# Changing a minibinder against Maeo_0668

The starting design is a 63-residue minibinder that rests two helices and their connecting loop against its target, the UPF0254 protein Maeo_0668 from Methanococcus aeolicus.

Starting design: NEERKKIKKALAEIVEDAFDIVDKAAGESPADDEEDDSPEGKFYSKIRLKLNEILSIIDKIFP

Target: MITVATAECFTLGKIGTTIHKIASGYEECKNHRYYNIINGNVKIISSSFIPSIEGAEKLLNLGAPLPKCDYEYSYSKAYTEKNDLKVAHILAKGLKNSLNCNIAIATTAGVGRGGICIISDKNEYLFTTDIEGDLISKKNIIQRQKNGIDKTINKFVEILKKEYFL

The binder's first helix surrounds target Arg33 with acidic side chains. Its loop reaches target Lys21, Lys146 and Asp150, and its second helix lies along target Lys30, Asn31 and Asn36. All structures and outcomes here come from computation, not experiment.

## Glu35Ile/Gly41Gln

Binder Glu35, in the loop, rests on target Glu28, while binder Gly41, in the second helix, has no steady contact. With Glu35Ile/Gly41Gln, is predicted binding tightened or loosened?

Loosened, by the look of it, so the starting design stays. The isoleucine still meets target Glu28, and the glutamine finds no partner. The loop loses polar links to target Lys146 and Asp150, which may explain the decline.

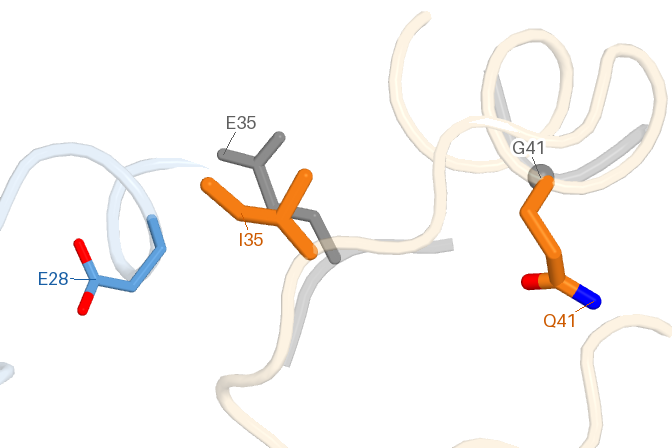
Glu35Ile/Gly41Gln with target Glu28, showing old side chains in gray, new ones in orange and target residues in blue. Dashes in these pictures mark polar contacts in a single prediction; the discussion ignores those that don't recur across predictions.

## Glu16Asp/Arg48Gly

Binder Glu16, in the first helix, forms salt bridges with target Arg33 and Lys161. Binder Arg48, in the second, hydrogen-bonds to target Asn31's backbone. Is Glu16Asp/Arg48Gly predicted to bind more tightly than the running best?

Yes, far more tightly, and both changes carry forward. The aspartate holds target Arg33 by a salt bridge and a backbone hydrogen bond, while the glycine only grazes target Asn31. Shorter side chains may let the helices settle better, though neither change can be credited alone.

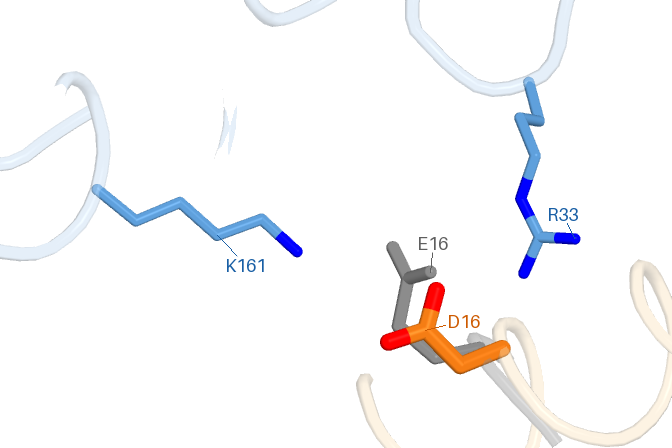
Glu16Asp with target Arg33 and Lys161.

## Pro30Tyr/Asp33Leu

In the binder's loop, Pro30 lies against target Asp150 and Ile153 and makes a backbone hydrogen bond to target His32. Binder Asp33 bonds with target Lys14, Thr18 and Lys21. True or false: Pro30Tyr/Asp33Leu is predicted to bind less tightly than the running best.

True, far less tightly, and the pair is dropped. The tyrosine reaches target Tyr34 and Asn154, but the His32 bond disappears, and the leucine offers only nonpolar contact. Losing proline's rigidity, aspartate's polar bonds or both probably outweighs the added packing.

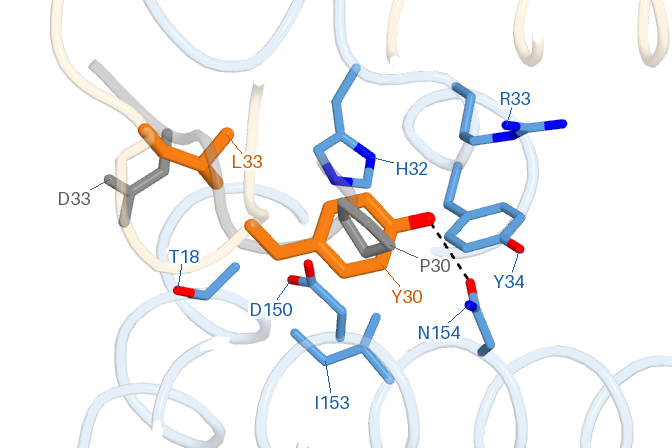
Pro30Tyr/Asp33Leu with target Thr18, His32, Asp150 and Asn154.

## Pro30Phe/Ser45Asn/Gly48Arg

Binder Pro30 bonds to target His32, while binder Ser45 hydrogen-bonds to target Asn31, which binder Gly48 brushes. Does Pro30Phe/Ser45Asn/Gly48Arg tighten or loosen modelled binding?

It loosens it greatly, so the running best stands. The asparagine and arginine both contact target Asn31, but the phenylalanine lacks the His32 bond. An aromatic ring may again disturb the loop, although the restored arginine could also be responsible.

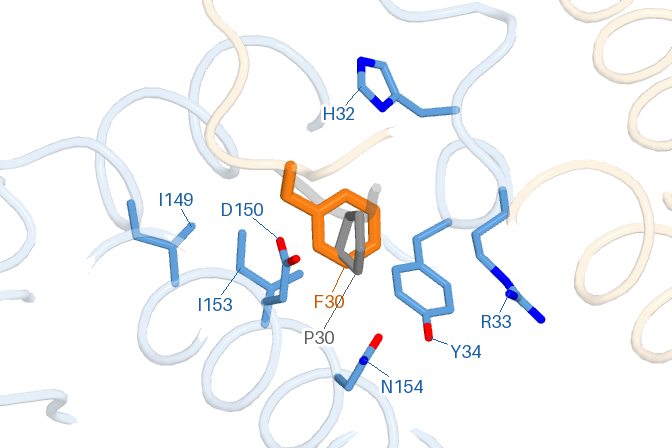
Pro30Phe with target His32, Tyr34, Asp150 and Ile153.

## Ala12Arg/Asp23Glu/Ala31Gly/Glu35Ile

On the binder, Ala12 has no steady partner, Asp23 pairs with target Arg33, Ala31 meets target Ile149 and Asp150, and Glu35 skims target Glu28. Is this variant expected to bind more tightly than the running best?

Yes, slightly, and all four changes are kept. The arginine just reaches target Leu166, the longer glutamate adds packing against target Arg33, the glycine keeps the backbone bond to target Asp150, and the isoleucine rests on target Glu28. Glu35Ile has now accompanied both a loss and a gain, so its own effect is unclear.

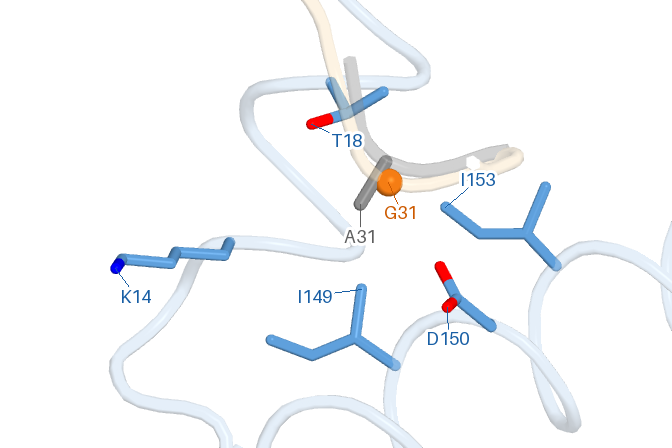
Ala31Gly with target Ile149 and Asp150.

## Ser45Asn

Binder Ser45, in the second helix, touches and hydrogen-bonds to target Asn31. True or false: Ser45Asn is computed to bind less tightly than the running best.

False; it is predicted to bind more tightly and is kept. The asparagine preserves the hydrogen bond, and binder Tyr44 now leans on target Asn31. The longer amide may give a better spacing, a benefit apparently masked in the earlier combination.

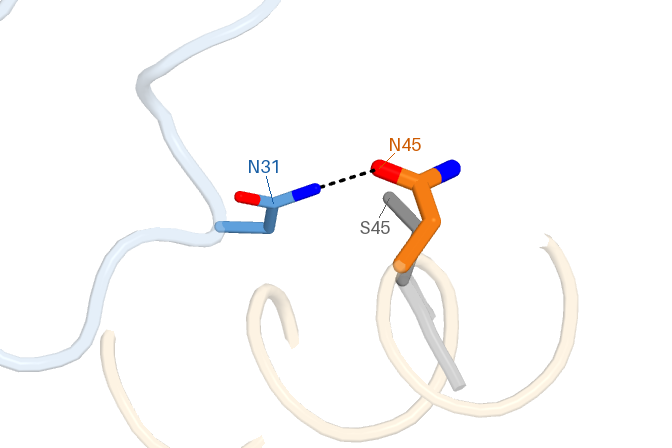
Ser45Asn with target Asn31.

## Arg12Tyr

Binder Arg12, in the first helix, now hydrogen-bonds to target Leu166's backbone. With Arg12Tyr, is predicted binding tightened or loosened?

Probably loosened, so arginine stays. The tyrosine makes no lasting contact, and binder Tyr44 stops packing against target Asn31. Either loss might contribute.

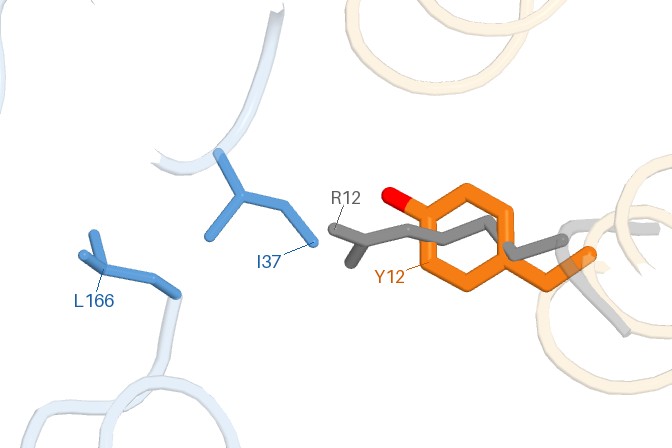
Arg12Tyr with target Ile37 and Leu166.

## Ser56Met

Binder Ser56, in the second helix, hydrogen-bonds to target Asn36. Is Ser56Met predicted to bind more tightly than the running best?

No, far less tightly, and serine stays. The methionine variant cannot be placed reliably, so its contacts offer no explanation. A long nonpolar side chain may fit poorly at this polar spot.

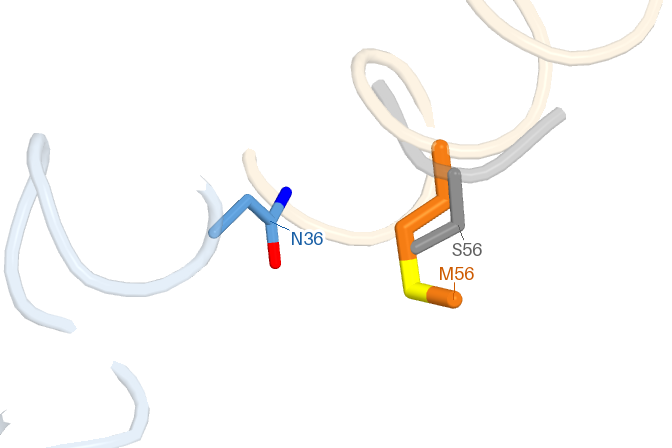
Ser56Met with target Asn36.

## Tyr44Ser/Asn45Ser/Ser56His

Along the binder's second helix, Tyr44 bonds to the target backbone at Asn31 and Arg33, Asn45 to target Asn31, and Ser56 to target Asn36. True or false: replacing all three weakens predicted binding.

Probably true, and none of the changes is kept. Binder Ser44 loses touch, Ser45 merely rests on target Asn31, and His56 hardly reaches target Asn36. The missing hydrogen bonds are a plausible cause.

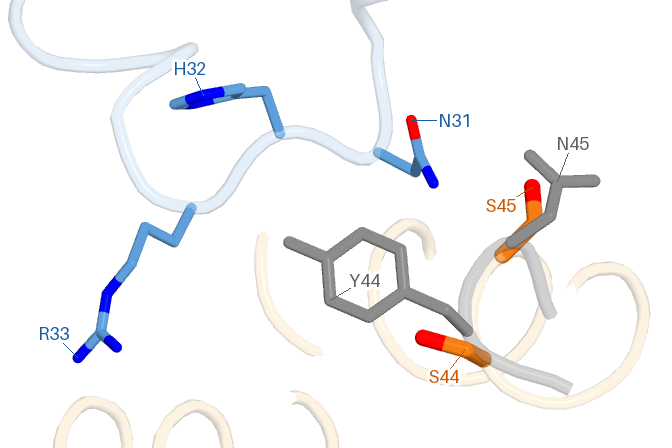
Tyr44Ser/Asn45Ser with target Asn31, His32 and Arg33.

## Asp33Thr/Leu55Tyr

Binder Asp33 bonds with target Thr18 and Lys21, while binder Leu55, in the second helix, grazes target Asn36. With Asp33Thr/Leu55Tyr, is modelled binding tightened or loosened?

Seemingly neither, so the running best stands. The threonine hydrogen-bonds to target Lys21, and the tyrosine lies against target Asn36 and Ile37. Any gain may be offset as binder Asp16 loses its bridge to target Arg33 and binder Ser56 its hydrogen bond.

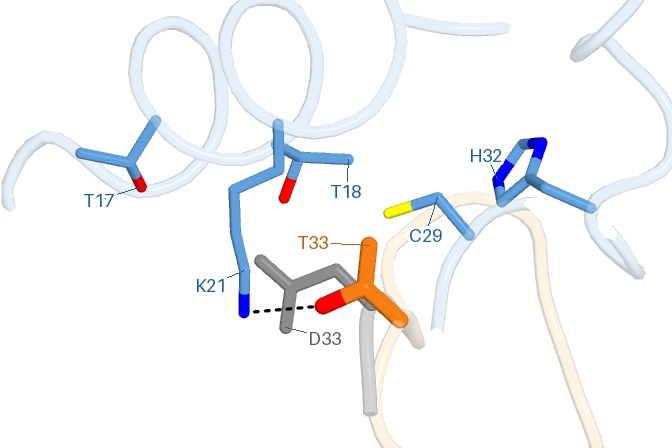
Asp33Thr with target Thr18, Lys21 and Cys29.

## Ile7Thr/Glu28Lys/Asp33Thr

Binder Ile7, in the first helix, and Glu28, in the loop, have no steady contacts, while binder Asp33 still holds target Thr18 and Lys21. Is this variant predicted to bind more tightly than the running best?

Yes, more tightly, and all three changes carry forward. Binder Thr33 nestles against target Thr18, Lys21 and Cys29 and hydrogen-bonds to the lysine, which also gains a salt bridge from binder Glu34. Threonine's methyl and hydroxyl seem to suit this mixed surface, but the previous step brought no gain, so the other changes may matter.

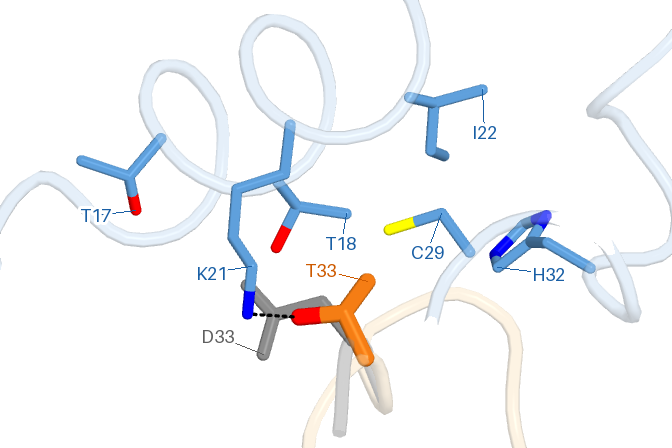
Asp33Thr with target Thr18, Lys21, Ile22 and Cys29.

## Arg12Ala

Binder Arg12 still bonds to target Leu166's backbone. True or false: Arg12Ala is expected to bind less tightly than the running best.

False; predicted binding is roughly equal, and arginine remains. The alanine has no steady contact, suggesting that the bond is dispensable. Tyrosine's probable cost here may therefore reflect its bulky ring or shifts elsewhere.

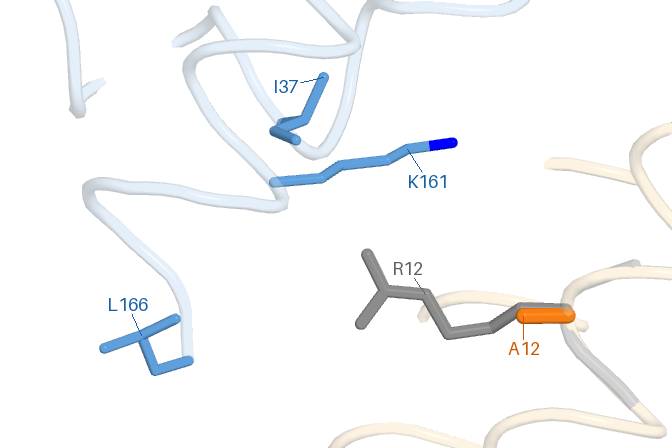
Arg12Ala with target Ile37, Lys161 and Leu166.

## Asp20Tyr/Gly31His/Thr33Tyr/Glu34Gln

Binder Asp20 and Glu34 form salt bridges with target Arg33 and Lys21, respectively. Binder Gly31 bonds to target Asp150, and binder Thr33 to target Lys21. Do these four changes tighten or loosen predicted binding?

They loosen it sharply and are discarded. Binder His31 and Tyr33 find new packing, but both salt bridges vanish, as does the one from binder Asp16 to target Arg33. Added bulk seems a poor substitute for charge pairing.

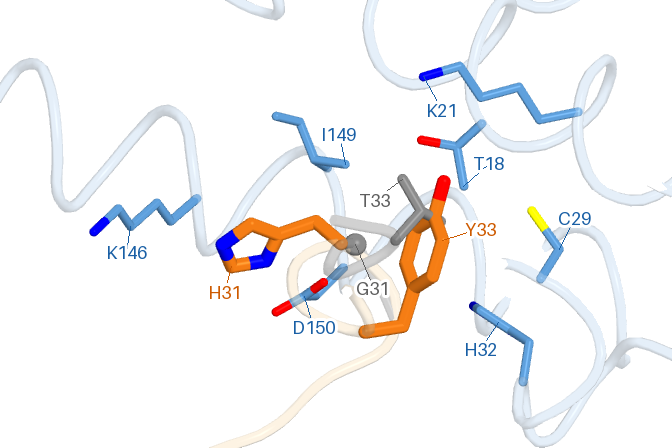
Thr33Tyr/Gly31His with target Thr18, Lys21, His32 and Asp150, the old binder overlaid on the new pose.

## Ser29Asp/Thr33Asp

In the binder's loop, Ser29 hydrogen-bonds to target Asp150, and Thr33 to target Lys21. Is Ser29Asp/Thr33Asp predicted to bind more tightly than the running best?

No, about as tightly, so the pair is not kept. Binder Asp29 pairs with target Lys146, and binder Asp33 with target Lys14 and Lys21. Repulsion between binder Asp29 and target Asp150, with the loss of binder Glu34's salt bridge, may cancel those gains.

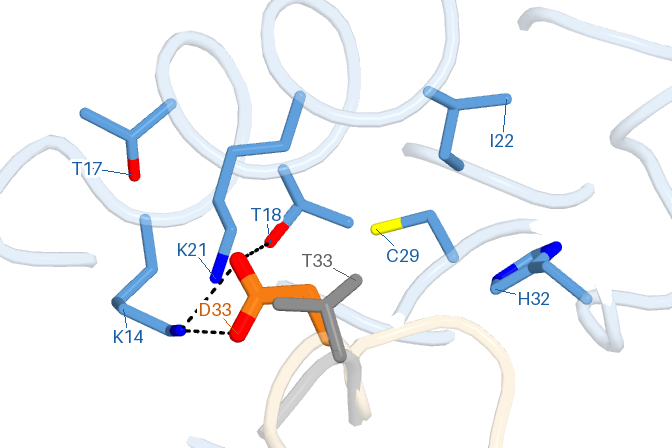
Thr33Asp with target Lys14, Thr18 and Lys21.

## What this target wants

The best design overall, predicted to bind far more tightly than the start, carries Ile7Thr/Ala12Arg/Glu16Asp/Asp23Glu/Glu28Lys/Ala31Gly/Asp33Thr/Glu35Ile/Ser45Asn/Arg48Gly.

Final design: NEERKKTKKALREIVDDAFDIVEKAAGKSPGDTEIDDSPEGKFYNKIGLKLNEILSIIDKIFP

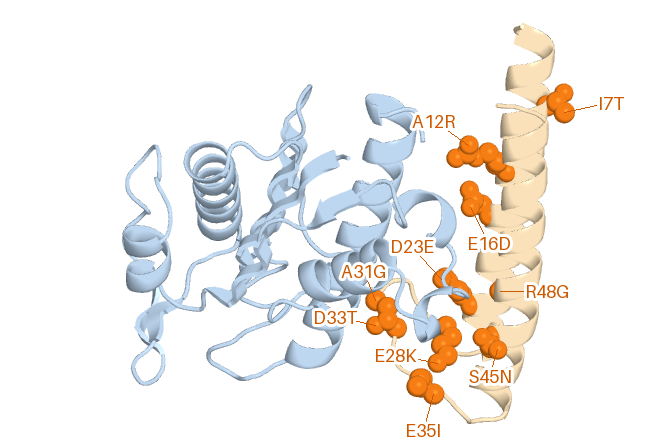
The final complex, with the target pale blue, the binder pale orange and side chains that differ from the start as orange spheres.

The predictions favor acidic side chains at binder positions 16, 20 and 23, around target Arg33. In the loop, they favor proline at 30, a backbone bond from a small residue at 31 to target Asp150, and threonine or aspartate at 33, with an acid available for target Lys21. On the second helix, they favor hydrogen bonding from binder Tyr44, Asn45, Asn52 and Ser56 to the target stretch from Lys30 to Asn36. Ser45Asn is the only gain traced to one change, while the largest pairs binder Asp16 with Gly48.

The predictions disfavor methionine at binder position 56, probably tyrosine at 12, and combinations that put aromatic rings in the loop at the expense of its proline or the salt bridges to target Arg33 and Lys21.